# Mutating a minibinder against a DUF1905 protein

The surface this binder covered lay on a DUF1905 domain-containing protein from Nocardioides baekrokdamisoli. It ran from a proline-rich loop and a short, arginine-bearing helix, across several strands, to the loops near the end of the chain. Our 89-residue minibinder laid its first helix along that stretch, while its second helix grazed the proline-rich loop.

The target sequence: MAPVEWTVCGVVVEWRGPSPYFFLPMSVEDSAELKIEAAGLEYWGQVAVLVELGGATIETALFPQGDRYMVPLRAAVRRAEGLEVGMELTATVRIRYDR

The starting binder: NKYMKHHHYGNTRAGLELEAKELTEDIQDVRDDMLDVMFKIVMVAIRPDAQSPANRREIRRLQREFMRLFRIHAELTQELEEVLAKLAQ

The predicted pose of the binder on its target:
């Protein structure tokens, strides 16, 4: 298996609602590539991933929205890294395989 | 309950604003834990032996935990909506 990872550069967004939650959108092109690589590894459209951000490695699941995968940004990560909506953010995403 | 940490500060604008802030933080904390549970569900569900009795039991256990967190999230969200409605008056 060749290593497959995506360097995601995007703008932090939030979901609407009384208690918003932050996401980093993947590009449509990267999302299409990841969807192909994740064939058979999805549950309800979600893909388990490792995200490298600010020197931390985070286990999480990507959420599909339209033609994009969305990287959820935990509140704990947001606070630790000082993230705000509108910031440009770079993260590395790798699919978490079943060993 | 680690998610029900907010305090009631009376119905002044300042008290309601502080309560809304603490409720928002509590909701975000429960969402973090819901992500952890969802990640665990995905990791079991993608295994070749996901349908084994042991893995089926584990998925059901994780689904119950997710539902417990979902109910806490719903309760906190309702409380936040009530506080925000008072602030909008």
């Amino acid at each position: 298996m060749a290593p497959v990872e995506w360097t995601v550069c995007g703008v932090v967004v939030e979901w609407r609602g009384p208690s918003p939650y932050f996401f980093l959108p993947m590009s449509v092109e990267d999302s299409a590539e990841l969807k192909i690589e994740a064939a058979g590894l999805e549950y309800w459209g979600q893909v388990a991933v490792l995200v490298e951000l600010g020197g931390a490695t985070i286990e999480t699941a990507l959420f599909p929205q339209g033609d994009r995968y969305m990287v959820p940004l935990r509140a704990a990560v947001r606070r630790a890294e000082g993230l705000e909506v509108g910031m440009e953010l770079t993260a590395t995403v790798r699919i978490r395989y079943d060993r | 309950n680690k998610y029900m940490k907010h305090h009631h500060y009376g119905n002044t604008r300042a008290g309601l604003e502080l309560e809304a802030k603490e409720l928002t933080e509590d909701i975000q904390d429960v969402r973090d834990d819901m992500l952890d549970v969802m990640f665990k569900i995905v990791m079991v569900a993608i295994r070749p032996d996901a349908q084994s009795p042991a893995n089926r039991r584990e998925i059901r256990r994780l689904q119950r935990e997710f539902m417990r967190l979902f109910r806490i999230h719903a309760e906190l969200t309702q409380e936040l909506e009530e506080v925000l409605a008072k602030l909008a008056q």

All the structures and effects here came from a structural model, so they are plausible predictions that no experiment has checked. Every mutation was made in the binder, and each design was built on and compared with the best so far, which I'll call the reference.

## Arg31 to Asn and Leu35 to Met

Swapping in Asn for Arg31 and Met for Leu35 was predicted to leave a far weaker binder. In the first helix, Arg31 had hydrogen-bonded to the backbone of the target's Ser19 and rested on its Tyr21, while Leu35 sat against the target's Tyr21, Phe63, Pro72 and Arg74. The variant could not be placed reliably. Asn may have been too short, or Met too flexible, but we could not separate the two.

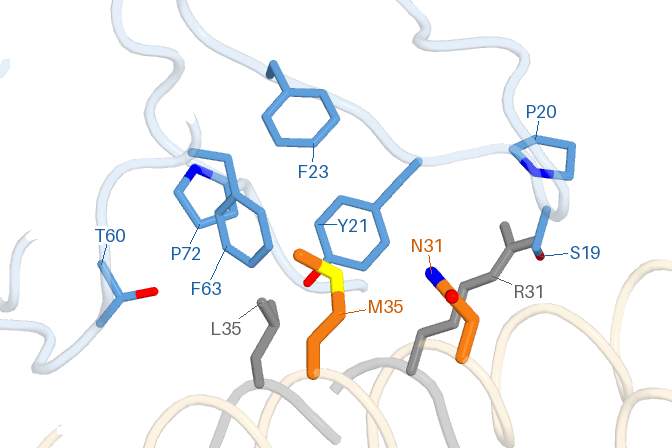
Arg31 to Asn and Leu35 to Met near the target's Ser19, Tyr21, Phe63 and Pro72, with old side chains gray, new ones orange and target residues blue. Each close-up shows one of several predicted models, with close polar atoms joined by dashes; the description keeps to bonds found in a majority of the models.

## Met38 to Gln

With Met38 changed to Gln, predicted affinity fell sharply from the reference. Met38, also in the first helix, had leaned on the target's Gln46. Gln is similar in length but polar, and with no dependable picture of the new complex, the contacts did not explain so large a loss.

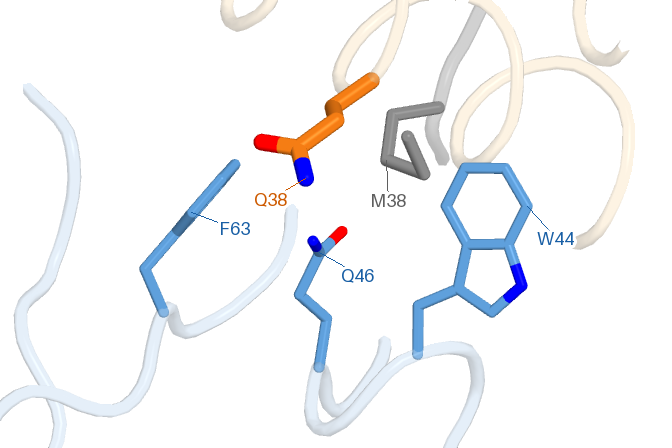
Met38 to Gln beside the target's Trp44, Gln46 and Phe63.

## Thr77 to Phe

Next came Thr77 to Phe, and the modelled hold was much looser. Thr77, in the second helix, had only brushed the target's Pro18. No clear binding arrangement emerged, so we could only guess that a bulky, nonpolar ring suited this edge poorly.

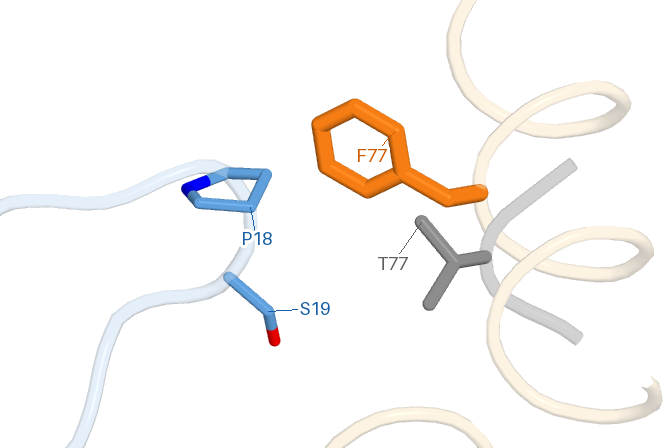
Thr77 to Phe beside the target's Pro18 and Ser19.

## Glu81 to Met

Putting Met in place of Glu81 gave what was expected to be a much weaker binder. Glu81 lay a turn further along the second helix and hardly reached the target's Pro18. The mutation removed a negative charge and left the binder's position uncertain, an effect that so faint a contact could not account for.

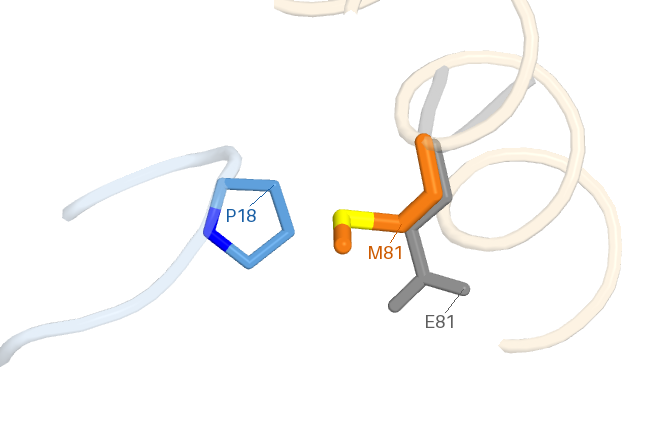
Glu81 to Met, laid onto the earlier design's pose, near the target's Pro18.

## Asp36 to Asn and Glu81 to Ser

After Asp36 to Asn and Glu81 to Ser, computed affinity decreased steeply. Asp36, in the first helix, had formed a salt bridge with the target's Arg74, which neutral Asn cannot do. That was a plausible cost, but the complex was poorly defined, and replacing Glu81 had already been damaging by itself.

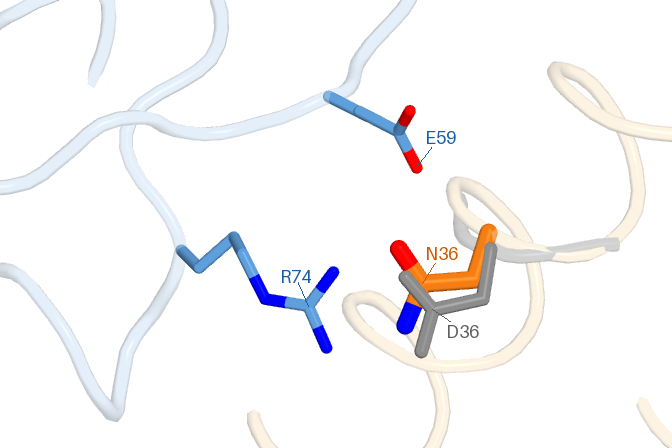
Asp36 to Asn, laid onto the earlier design's pose, near the target's Glu59 and Arg74.

## Asp36 to Trp and Ile46 to His

Here the mutations were Asp36 to Trp and Ile46 to His, and the predicted grip was far looser. Trp gave up the charge that had paired with the target's Arg74. His put a polar ring at the end of the first helix, where Ile46 had met the target's Leu41 and Asp98. Either could have been responsible, and the model offered no trustworthy complex to inspect.

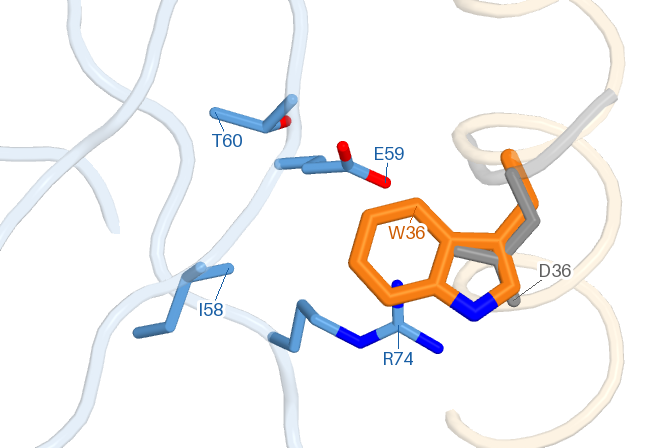
Asp36 to Trp, laid onto the earlier design's pose, near the target's Glu59, Thr60 and Arg74.

## Leu84 to Lys

Exchanging Leu84 for Lys left a weaker binder in the prediction. Leu84, in the second helix, had just skimmed the target's Pro18, and the variant found no settled placement. A positive charge may have been unwelcome near an arginine-rich surface, though the contacts did not show this.

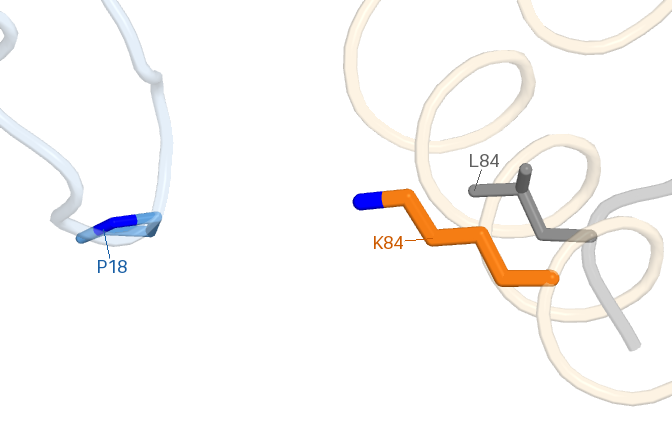
Leu84 to Lys near the target's Pro18.

## Ile46 to Thr

Following Ile46 to Thr, predicted affinity rose greatly over the reference. Ile46 had touched the target's Leu41 and Asp98, whereas Thr kept Leu41 and met Glu42 and Arg99. Thr is branched like Ile but smaller, and its hydroxyl probably suited these charged loops better.

The rest of the helix adjusted too. The binder's Val42 gained the target's Gln46 and Val47, and its Arg31 bonded to the backbone of the target's Pro20. Meanwhile the binder's Thr24 and Gln28 lost hydrogen bonds to the target's Ser19, Pro20 and Arg78. This design became the reference.

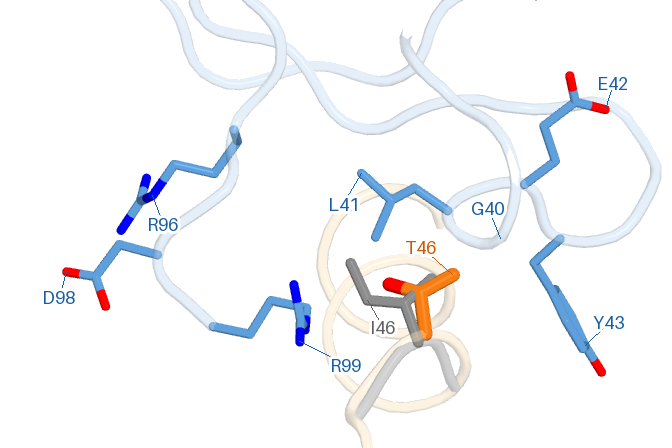
Ile46 to Thr among the target's Leu41, Glu42, Asp98 and Arg99.

## Arg31 to Val and Asp32 to Pro

We then had Arg31 to Val with Asp32 to Pro, and the computed hold slackened drastically. Arg31 had hydrogen-bonded to the target's Ser19, Pro20 and Tyr21, and Asp32 to the backbone of its Ala75 and Ala76. Neither new side chain can make such bonds, and proline tends to break a helix. Any of this might explain why no convincing complex formed.

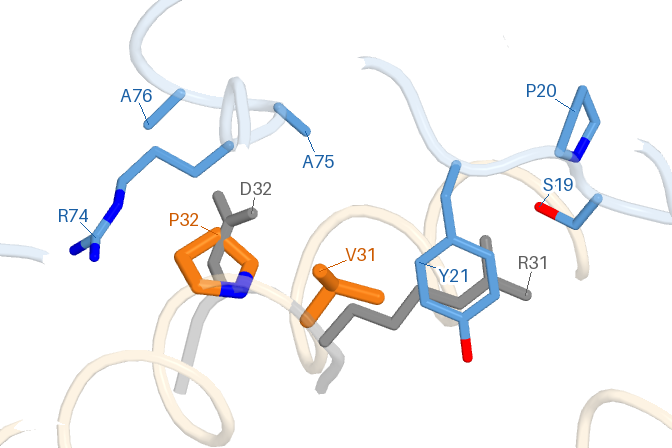
Arg31 to Val and Asp32 to Pro, laid onto the earlier design's pose, near the target's Ser19, Tyr21, Ala75 and Ala76.

## Leu35 to Phe

Swapping in Phe for Leu35 was predicted to weaken the binder. The ring kept the target's Phe63 and Pro72 and reached its Tyr21 and Phe23, but left Arg74. The binder's Thr24 and Gln28 regained bonds to the proline-rich loop, while its Arg31 and Asp32 lost theirs to the target's Pro20 and Ala76. The extra bulk seemed to nudge the helix out of its preferred seat.

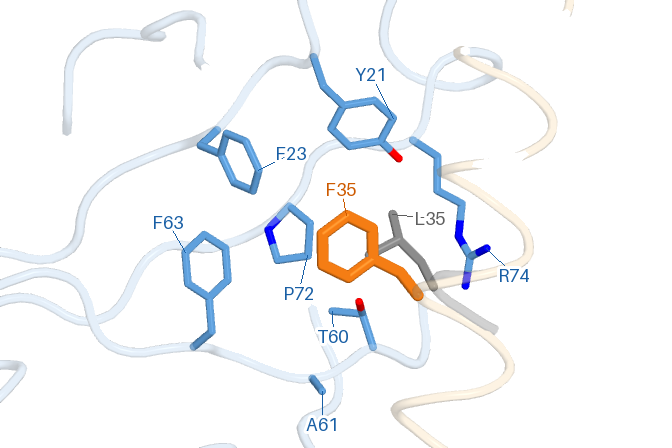
Leu35 to Phe among the target's Tyr21, Phe23, Phe63, Pro72 and Arg74.

## Val42 to Ala and Glu81 to Arg

With Val42 changed to Ala and Glu81 to Arg, expected affinity dropped far below the reference. Val42 had nestled among the target's Tyr43, Gln46, Val47 and Ala48, a space Ala would fill less well. Arg reversed the charge at an already sensitive position near the target's Pro18. The docking was unreliable, and neither mutation could be singled out.

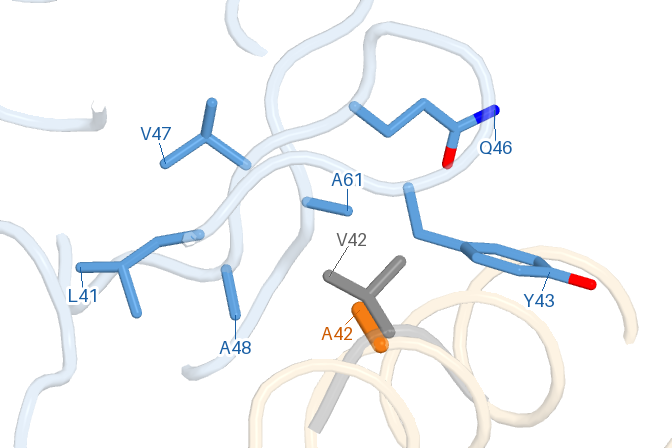
Val42 to Ala, laid onto the earlier design's pose, near the target's Tyr43, Gln46, Val47 and Ala48.

## Arg31 to Gln and Thr77 to Glu

The next pair was Arg31 to Gln and Thr77 to Glu, and the modelled hold was tighter. Gln31 kept the backbone hydrogen bond to the target's Ser19 and still lay against its Tyr21, though Arg's other bonds went. Where Thr77 had grazed the target's Pro18, Glu77 hydrogen-bonded to Ser19. The binder's Ile27 and Leu80 lost touch with that loop.

Both mutations made the binder more negative, which may have suited the target's arginines, but the credit belonged to the pair. This became the reference, carrying Gln31, Thr46 and Glu77.

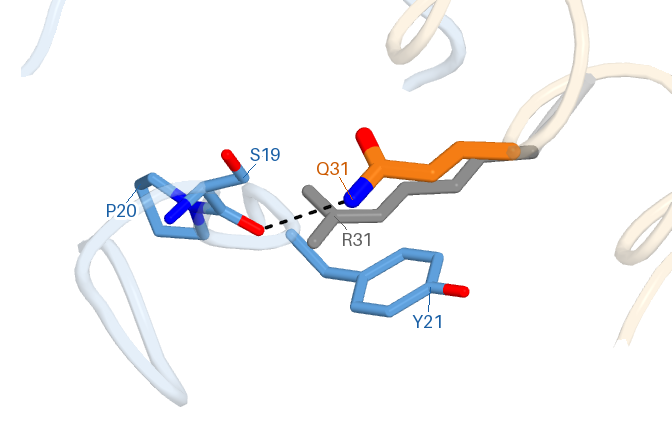
Arg31 to Gln beside the target's Ser19, Pro20 and Tyr21.

## Leu35 to Thr and Phe39 to Val

Substituting Thr for Leu35 and Val for Phe39 made for a weaker predicted binder. Thr35 fell away from the target's Phe63 and Pro72 and only skimmed its Tyr21, Thr60 and Arg74. Val39 kept the target's Thr60 and gained Ala61, but lost Ala48 and Glu59. The binder's Gln28 also lost its bond to the target's Arg79. Together, the smaller side chains probably left the middle of the interface underfilled.

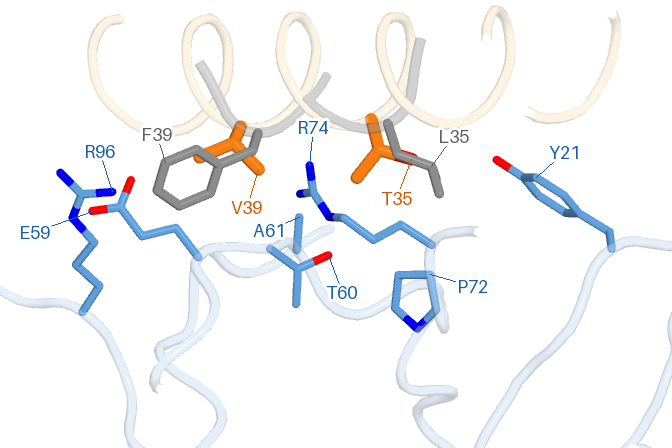
Leu35 to Thr and Phe39 to Val near the target's Glu59, Thr60, Ala61, Pro72 and Arg74.

## Leu35 to Phe and Thr46 to Gln

After Leu35 to Phe and Thr46 to Gln, computed affinity decreased heavily. Phe35 again traded the target's Arg74 for Tyr21 and Phe23. In this reference, Thr46 had hydrogen-bonded to the target's Arg99; the longer Gln left Glu42 and Arg99 and bonded to the backbone of Arg96 and Asp98. The binder's Met43 and Arg47 lost Arg99 as well. Phe35 alone had cost less on the earlier reference, hinting that Gln46 added to the damage, without establishing it.

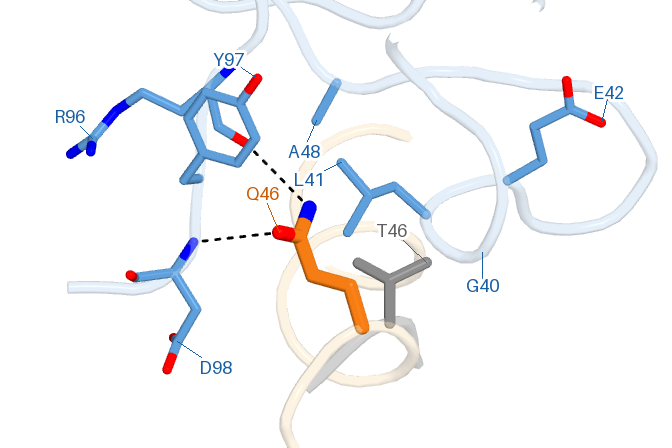
Thr46 to Gln among the target's Leu41, Glu42, Arg96, Tyr97 and Asp98.

## Asp36 to Trp and Thr46 to Ala

For Asp36 to Trp with Thr46 to Ala, the predicted hold was very much looser. Trp could not keep the salt bridge to the target's Arg74, and Ala lacked the hydroxyl for bonding to its Arg99. The model could not seat this variant with any assurance, and the share of each loss stayed unknown.

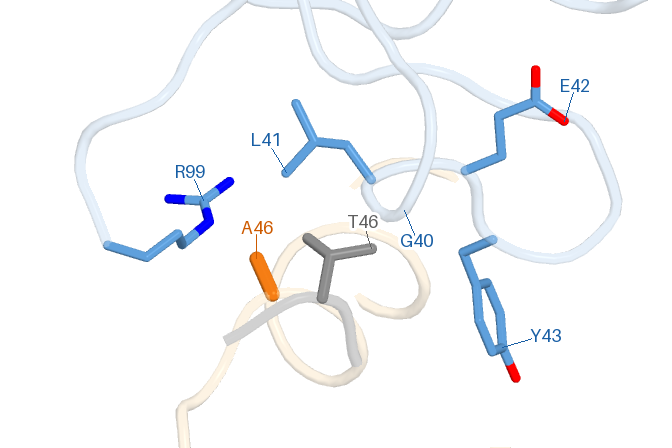
Thr46 to Ala near the target's Leu41, Glu42, Tyr43 and Arg99.

## Met38 to Gln, on the current reference

Swapping in Gln for Met38 this time left a binder predicted to be about equally good. Gln38 lay against the target's Gln46, as Met had, and added a hydrogen bond to it, while the binder's Ile27 regained the target's Ser19. The same mutation had been very costly in the starting design, so perhaps the improved interface was more forgiving. The reference kept Met38.

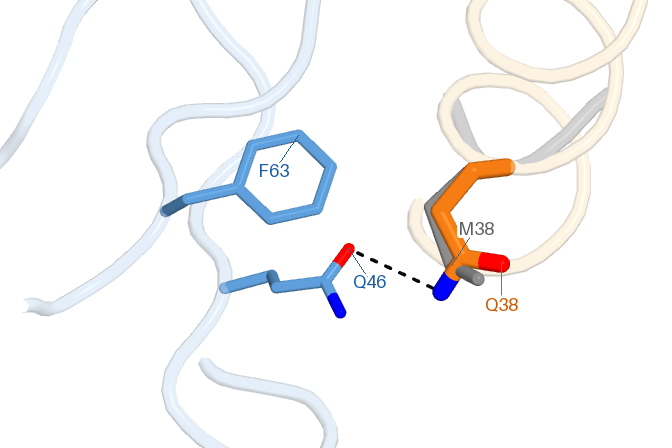
Met38 to Gln beside the target's Gln46 and Phe63.

## Asp32 to Tyr and Met38 to Leu

Following Asp32 to Tyr and Met38 to Leu, modelled affinity fell a long way. Asp32 had bonded to the backbone of the target's Ala75 and Ala76, where the start of a helix favors a small, negative partner. Tyr is large and neutral, while Leu changed the shape facing the target's Gln46. I would suspect Tyr32, but it was not tested alone, and no credible complex emerged.

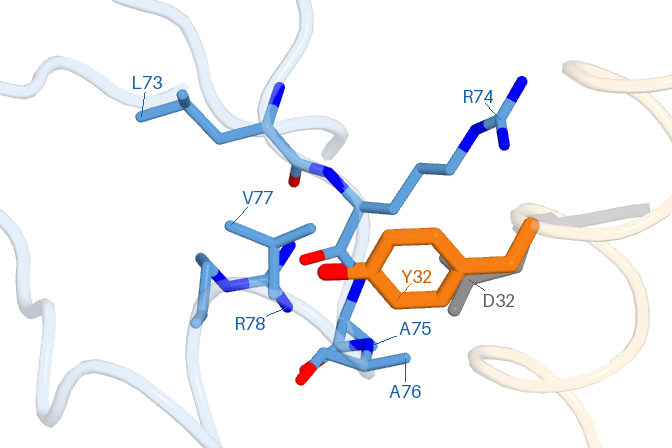
Asp32 to Tyr, laid onto the earlier design's pose, near the target's Arg74, Ala75, Ala76 and Arg78.

## The resulting design

The best design overall carried Arg31 to Gln, Ile46 to Thr and Thr77 to Glu. It had a confidently modelled interface and was predicted to bind far better than the start.

Its sequence: NKYMKHHHYGNTRAGLELEAKELTEDIQDVQDDMLDVMFKIVMVATRPDAQSPANRREIRRLQREFMRLFRIHAELEQELEEVLAKLAQ

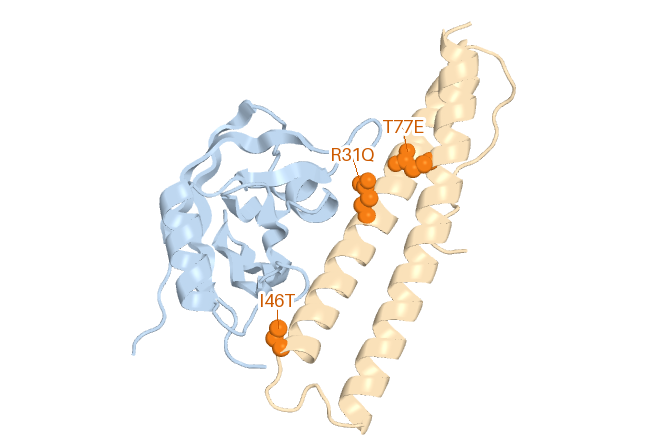
The final complex, with the target pale blue, the binder pale orange and the side chains that differ from the start as orange spheres.

## What this target wants

The predictions favored a first helix with a nonpolar middle and polar contacts on either side. In the binder's middle, that meant Leu35 against the target's Phe63 and Pro72, Phe39 over its Ala48 and Thr60, and Val42 by its Tyr43. Position 38 accepted Met or Gln, though Gln only in the improved design.

The clearest preference was for small, polar Thr at binder position 46, facing the target's Leu41, Glu42 and Arg99. Toward the other end, the predictions favored Gln31 and Glu77 together at the target's Ser19. They also favored keeping the binder's Asp32 at the target's Ala75 and Ala76 and its Asp36 at Arg74, although those aspartates were only ever replaced alongside other mutations.

The predictions argued against Phe at binder position 35, shrinking 35 and 39 together, and proline within the first helix. On the second helix they disfavored Phe77, Met81 and Lys84, so even residues that scarcely touched the target were not free to change.